Changing a nanobody against a TrkA C-terminal domain

The target was a TrkA C-terminal domain-containing protein from Actinomycetes, possibly just one domain of it. The site lay mainly on beta strands and neighbouring loops, with a hydrophobic patch bordered by charged residues.

Target sequence: MGERVAHRVTGRMLDFIEFEDDYAMVKTRAPAEAVGMPLDQSRLRSKYGVTVVGVKRPGEGFSYATADTVINRGDVVILAGRTSEVERVADLT

Starting nanobody: QVQLQESGGGLVQPGGSLRLSCAASGFTLNILFQRWYRQAPGEEREFVAFIIIALQHTNYADSVKGRFTISRDNGKNTLYLQMNSLKPEDTAVYFCVAWSLSLGSSWGQGTQVTVSS

Co-folded model of the target and the binder:
Amino acid sequence: MGERVAHRVTGRMLDFIEFEDDYAMVKTRAPAEAVGMPLDQSRLRSKYGVTVVGVKRPGEGFSYATADTVINRGDVVILAGRTSEVERVADLT
Amino acid sequence: QVQLQESGGGLVQPGGSLRLSCAASGFTLNILFQRWYRQAPGEEREFVAFIIIALQHTNYADSVKGRFTISRDNGKNTLYLQMNSLKPEDTAVYFCVAWSLSLGSSWGQGTQVTVSS
């Protein structure tokens, strides 16, 4: 199958999926550096090597993200990237 | 729930091409990635390709690299598999799979591809 639903990093349980090519997704809280701007203006990819691919707003389900998506404080996001980069960002809280 | 309907299968000669489609309906904004699998008679299901919807990250099984291309039209909620340079060993039922965090995998009913002269 090539996917995992739960993963522990630094003592926290994460919803985590690995793909066949050393790529992964993790569910985490919205990184402060990306809050309040369209995703295409965030520095997550250049600084951390990860991309926001899904967003959950309070009271709504997850949906996939677009370049115009603006995340808010309190949103939950899905980050995607190389497994090591994804794990590193999830560890930063 | 997510419902998936594959189409575009059929009979084709070796060296030919087909494009499979997979229309998604229901809670489609909850889908985060999709895959194609295939299954030949008497075989286990085999991974073919995946796409992560929000970015253009794709990958393929080695047996189809360079011949198959996965893509998605997000406006139509439709996943595609362009299959070129088809070979008899590509003969199989092809399944579309969508994955959402809350539901896990949802599978279509499959579409038959037959490559023979």

All structures, gains, losses and ties here were computed rather than measured. Numbering runs sequentially along each chain, with no antibody scheme. Every change was in the binder, and each mutant was built on and compared with the template, meaning the best design so far.

1. Phe33Trp/Phe50Met ranked lower than the starting design. In the binder, Phe33 of CDR1 had rested against target Ile17, Phe19 and Met25, while Phe50 of CDR2 also met Phe19. The mutant could not be placed reliably, so its contacts were unknown. A larger ring at 33 or the missing ring at 50 may have disturbed the fit around Phe19.

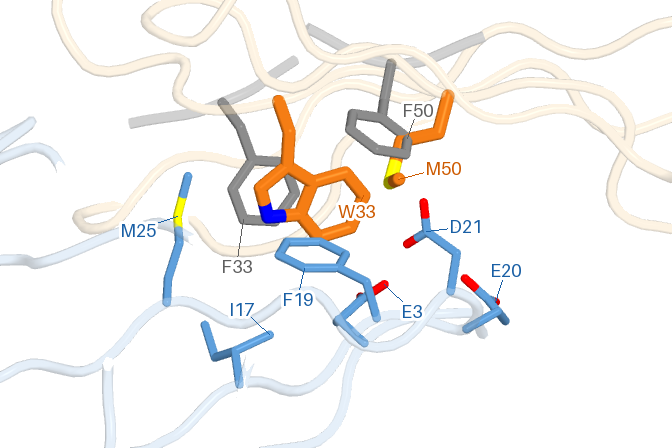
Phe33Trp/Phe50Met near target Ile17, Phe19 and Met25, with old side chains gray, new ones orange and target residues blue. Each close-up shows one of several predicted models, with close polar atoms joined by dashes; only those that persist from model to model count as bonds in the text.

2. Arg35Ala/Trp99Met was predicted to diminish binding. Binder Arg35, in CDR1, had formed a salt bridge with target Glu20, and Trp99, in CDR3, had covered target Ile17. No trustworthy model of the complex emerged, but alanine cannot pair with a carboxylate, making the lost charge a plausible cause.

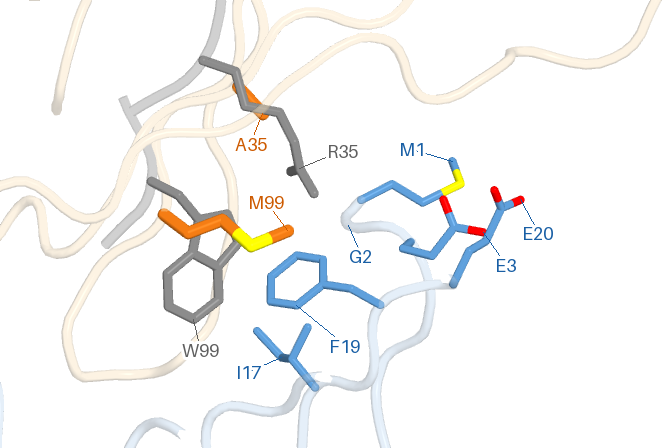
Arg35Ala/Trp99Met with target Ile17, Phe19 and Glu20.

3. For Phe50Gln/Leu55Ile, predicted affinity was lower. These CDR2 changes put a polar amide where a ring had met target Phe19, and moved the branch point of a side chain lying against target Thr51 and Val53. The binding geometry was again uncertain, so either could have been responsible. The starting design remained the template.

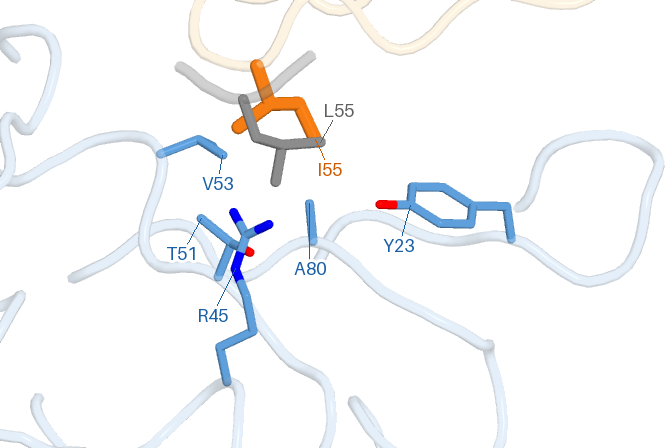
Leu55Ile beside target Thr51 and Val53.

4. Ala54Val/Ser102Glu was predicted to boost binding and became the template. In CDR2, Ala54 had touched only target Val53, whereas valine also reached Tyr64. In CDR3, Ser102 had lacked a consistent partner, and glutamate formed a salt bridge with target Lys56. Extra hydrophobic contact, the charge pair or both apparently outweighed binder Leu29 losing its packing against Tyr64.

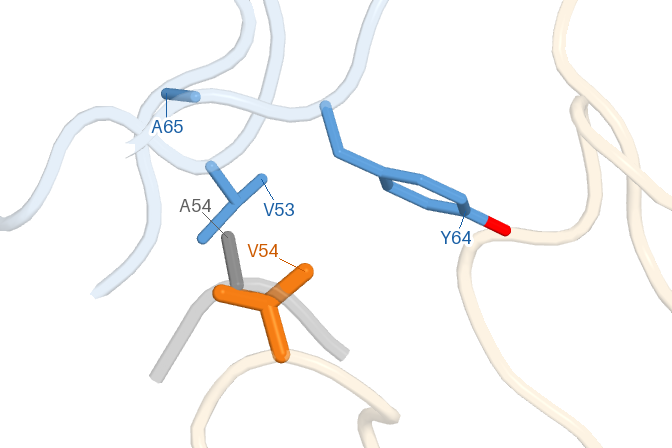
Ala54Val with target Val53, Tyr64 and Ala65.

5. Phe33Leu/Gln34Leu/Leu101Phe ranked higher and was carried forward. Leu101 in CDR3 had touched target Phe62 and Ile78, but phenylalanine spread across Asp15, Phe16, Ile17, Met25, Val26, Lys27 and Ile78. Binder residue 33 kept only target Phe19, possibly making room for that ring, and residue 34 stayed out of the interface. Framework Tyr37 also gained a hydrogen bond to target Glu20. The broad aromatic contact was the likeliest contributor, though it was not tested alone.

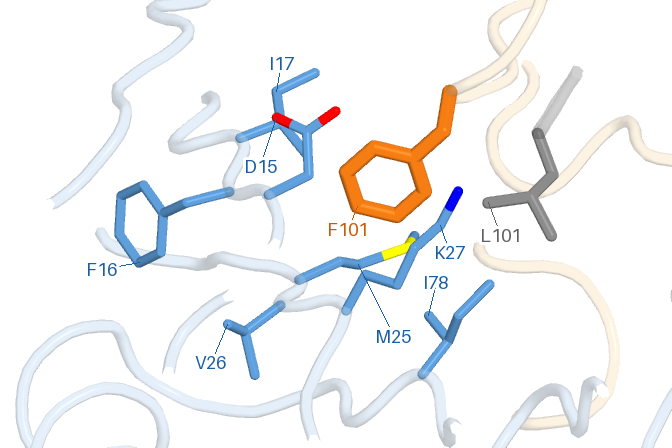
Leu101Phe among target Asp15, Ile17, Met25, Lys27 and Ile78.

6. Thr28His/Arg35Gly was expected to be a much weaker binder. In CDR1, Thr28 had merely grazed target Tyr64, and histidine found no lasting partner. Glycine erased the salt bridges from Arg35 to target Glu3 and Glu20, and binder Tyr37 and Phe50 lost Glu20 too. The collapse of this polar cluster probably mattered most.

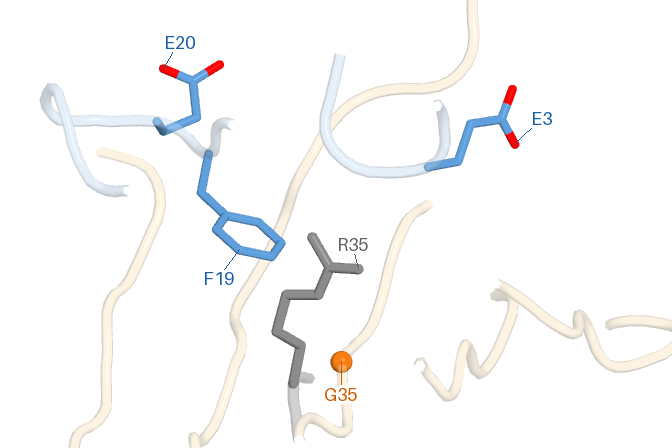
Arg35Gly near target Glu3, Phe19 and Glu20.

7. Predicted affinity was higher for Trp99Thr/Leu103Phe, which became the template. Both changes were in CDR3: threonine kept the contact tryptophan had made with target Ile17, while neither residue at 103 engaged the target consistently. Binder Tyr37 gained contact with target Met1, and Phe101 gained a backbone hydrogen bond to Arg4, although Arg35 let go of Glu3. Removing bulk may have let the target's N-terminal segment settle closer.

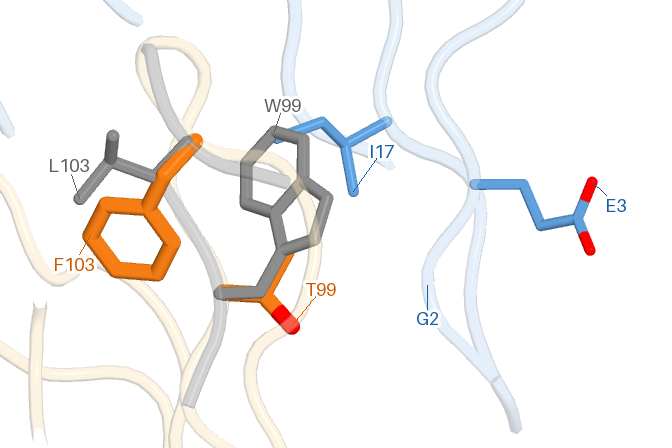
Trp99Thr/Leu103Phe with target Gly2, Glu3 and Ile17.

8. Asn30Thr/Ile53Val left predicted binding about the same, and the template stayed. In CDR1, threonine lay against target Phe62 just as asparagine had. In CDR2, valine sat more firmly against target Tyr64 than isoleucine, without a net benefit. These conservative swaps seemed simply to be tolerated.

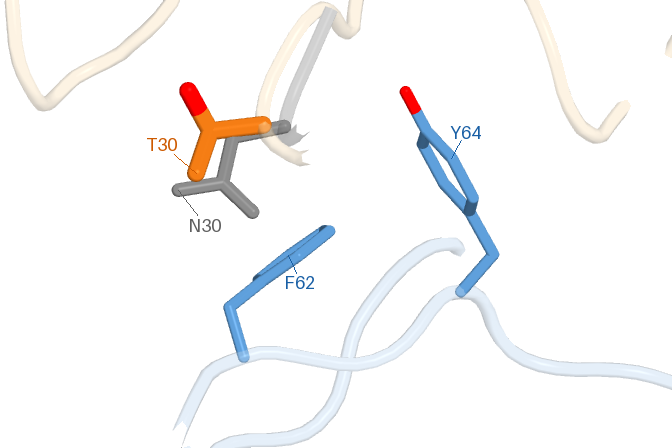
Asn30Thr beside target Phe62 and Tyr64.

9. Leu29Asp/Asn30Thr ranked level with the template. Binder Leu29 had only brushed target Tyr64; now Asp29 and its neighbour Thr28 made backbone hydrogen bonds to it. However, residue 30 loosened from target Phe62, and the binder's Tyr37 and Phe101 lost their links to Met1 and Arg4, respectively. Gains and losses may have cancelled.

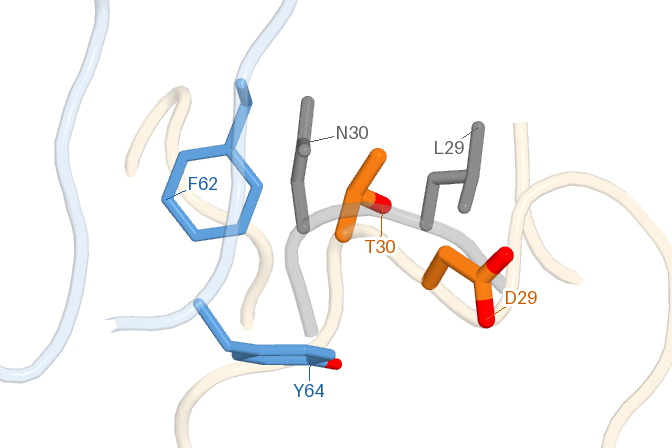
Leu29Asp/Asn30Thr near target Phe62 and Tyr64.

10. Leu55Thr/Gln56Gly/Gly104Arg had little effect on predicted affinity and was not kept. Threonine preserved leucine's contact with target Thr51, suggesting that this CDR2 position did not need a large hydrophobic group. Binder positions 56 and 104 had no regular partner before or after. Binder Leu32 traded target Phe62 for Val53 and Tyr64.

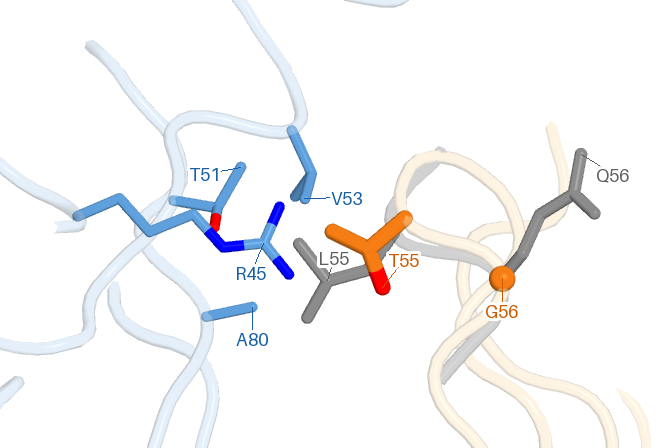
Leu55Thr/Gln56Gly near target Arg45, Thr51 and Val53.

11. Leu32Phe/Ile53Val/Ser100Lys was predicted to diminish binding sharply. Leu32 in CDR1 had nestled among target Met25, Phe62 and Ile78, but phenylalanine retained only Met25. Lys100 in CDR3 lost serine's faint contacts with target Arg4 and Ile17. The binder moved on the target, separating Thr99 from Ile17 and Phe101 from Asp15. Val53 again met target Tyr64 and had been tolerated earlier, so the likelier causes were crowding at 32 or a positive charge near Arg4.

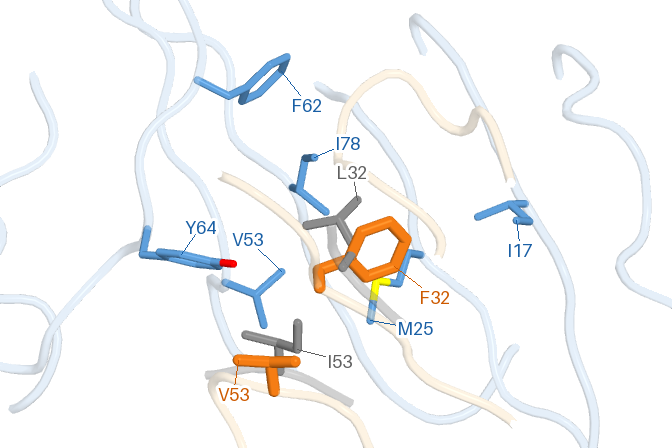
Leu32Phe/Ile53Val with target Met25, Phe62, Tyr64 and Ile78.

12. Leu29Asp/Asn30Thr/Ile53Val was expected to bind about as well as the template, which was retained. Binder residues 28 and 29 again formed backbone hydrogen bonds to target Tyr64, Val53 leaned on it, and Thr30 only skimmed Phe62 and Tyr64. As in mutants 8 and 9, extra contact with this target loop brought no clear reward.

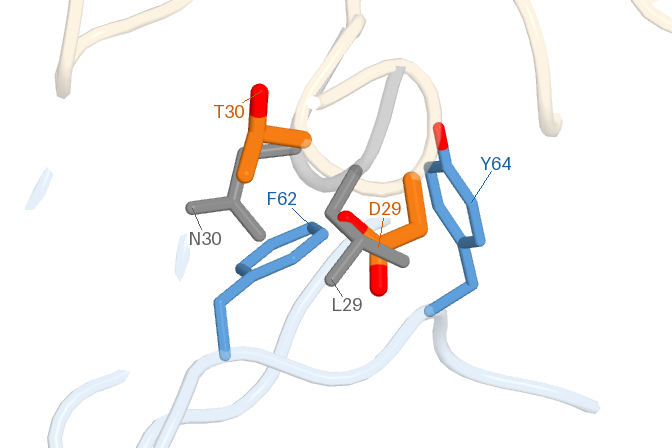
Leu29Asp/Asn30Thr with target Phe62 and Tyr64.

13. Ile31Leu/Arg35Glu ranked far lower. Leucine kept the backbone hydrogen bond from binder residue 31 to target Tyr64. Glutamate at 35 touched target Met1 and hydrogen-bonded to its backbone, but the salt bridge to Glu20 vanished, along with binder Tyr37's bond to it. Putting a negative charge beside that acidic residue was the probable problem.

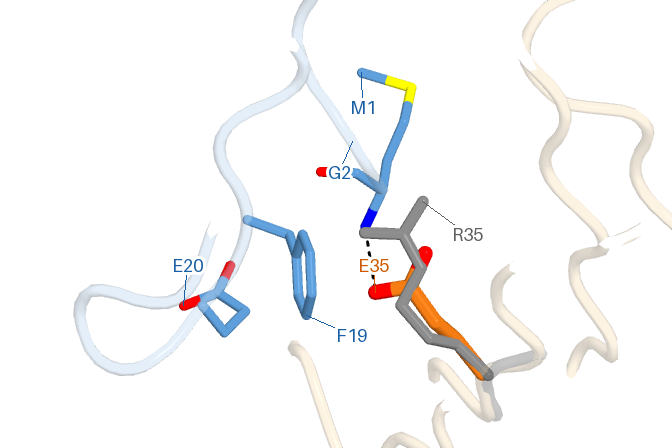
Arg35Glu near target Met1, Gly2 and Glu20.

14. Predicted affinity was lower with Leu55Glu/Phe101Trp. Glu55 kept leucine's contact with target Thr51, added a hydrogen bond to it and formed a salt bridge with Arg45. Trp101 reached the same target residues as phenylalanine. The contacts did not explain the drop, though the cost of stripping water from a carboxylate or fitting a larger ring might have contributed.

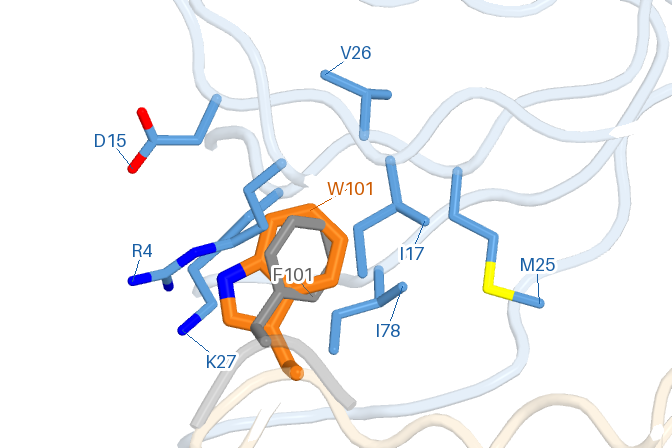
Phe101Trp among target Arg4, Asp15, Ile17, Met25, Lys27 and Ile78.

15. Thr28Ser/Phe50Met/Phe101Ile was expected to be a far weaker binder. Ile101 touched target Phe62 and Ile78, as leucine once had, and made a backbone hydrogen bond to Lys27, but gave up most of the ring's footprint. Met50 kept target Phe19 while losing Glu20 and Tyr23, and Ser28 dropped a marginal contact with Tyr64. Losing both aromatic surfaces was the most plausible explanation.

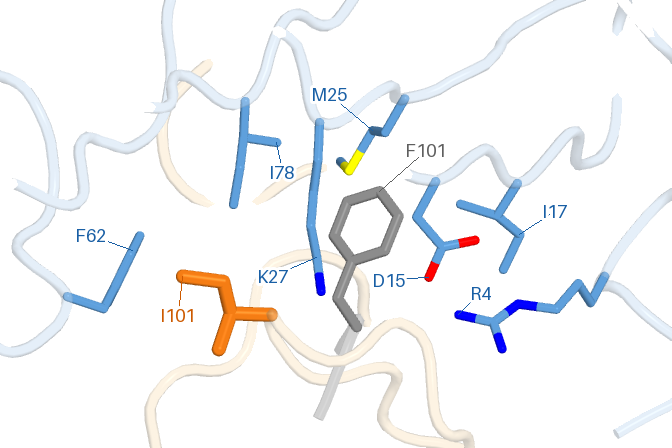
Phe101Ile with target Ile17, Met25, Lys27, Phe62 and Ile78.

16. Arg35Gln/Ile52Thr was predicted to diminish binding greatly. Neutral glutamine lost the salt bridge to target Glu20 and only brushed Met1, Gly2 and Phe19, while binder Tyr37 again lost its bond to Glu20. In CDR2, the smaller, more polar Thr52 kept target Tyr23 and Met25 but no longer reached Phe19. Both changes could have contributed.

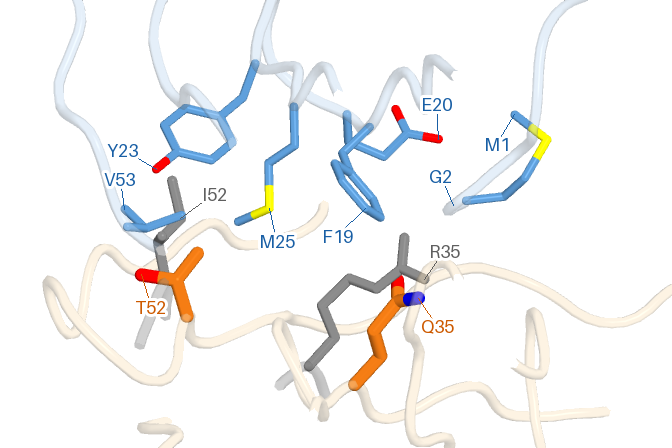
Arg35Gln/Ile52Thr near target Phe19, Glu20, Tyr23 and Met25.

17. Leu32Tyr/Ile52Leu ranked much lower. Tyr32 kept target Met25 and Ile78 and exchanged Phe62 for Val53, Gly54 and Tyr64, while Leu52 matched isoleucine's contacts with Phe19, Tyr23 and Met25. The contacts alone did not account for the loss. Together with mutant 11, it suggested that a ring fitted poorly at binder position 32, although altered branching at 52 may also have mattered.

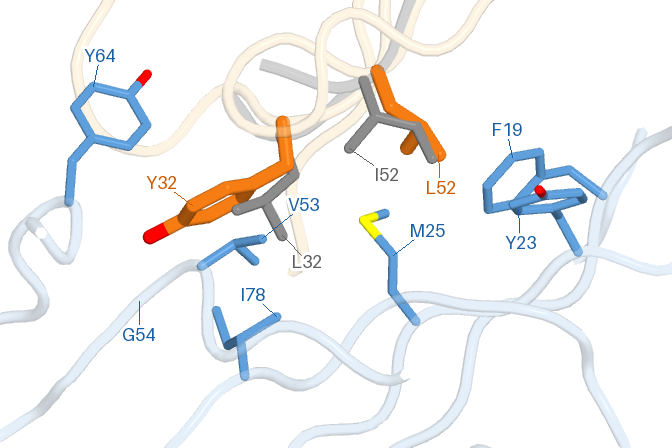
Leu32Tyr/Ile52Leu with target Phe19, Tyr23, Met25, Val53, Tyr64 and Ile78.

The best design overall was mutant 7, carrying Phe33Leu/Gln34Leu/Ala54Val/Trp99Thr/Leu101Phe/Ser102Glu/Leu103Phe. It ranked far higher than the start, with moderate confidence in its predicted interface. The salt bridge from Glu102 to target Lys56 was no longer among its contacts.

Final nanobody: QVQLQESGGGLVQPGGSLRLSCAASGFTLNILLLRWYRQAPGEEREFVAFIIIVLQHTNYADSVKGRFTISRDNGKNTLYLQMNSLKPEDTAVYFCVATSFEFGSSWGQGTQVTVSS

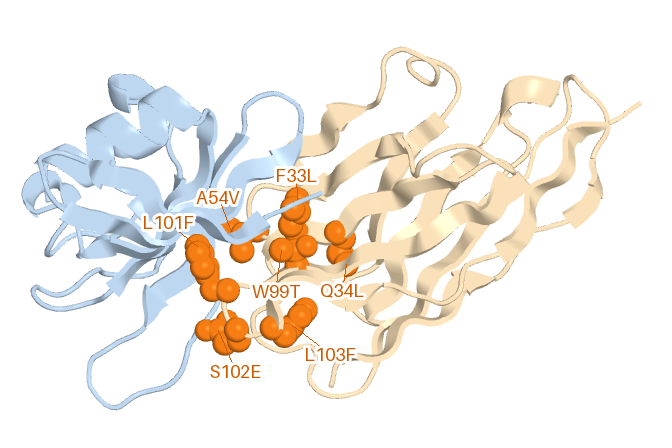
The whole final complex, with the target pale blue, the binder pale orange and side chains that differ from the start as orange spheres.

For this target, the predictions favored close hydrophobic coverage of the strands, with a charge pair at the edge. On the binder, that meant phenylalanine at 101 across target Ile17, Met25, Lys27 and Ile78, phenylalanine at 50 against Phe19 and Tyr23, and arginine at 35 paired with Glu20, supported by Tyr37. Aliphatic side chains filled in around them: Leu32 against target Met25, Phe62 and Ile78, Leu33 and Ile52 against Phe19, and Val54 against Val53 and Tyr64. A small threonine sufficed at 99, and binder positions 29, 30, 53, 56 and 104 tolerated the replacements tried.

The predictions argued against removing or reversing the charge at 35, giving up the ring at 50, swapping Phe101 for an aliphatic residue, or putting a ring at 32. Since every mutant combined changes, these preferences were inferred, with Arg35 the best supported. Additional contacts alone did not guarantee higher predicted affinity.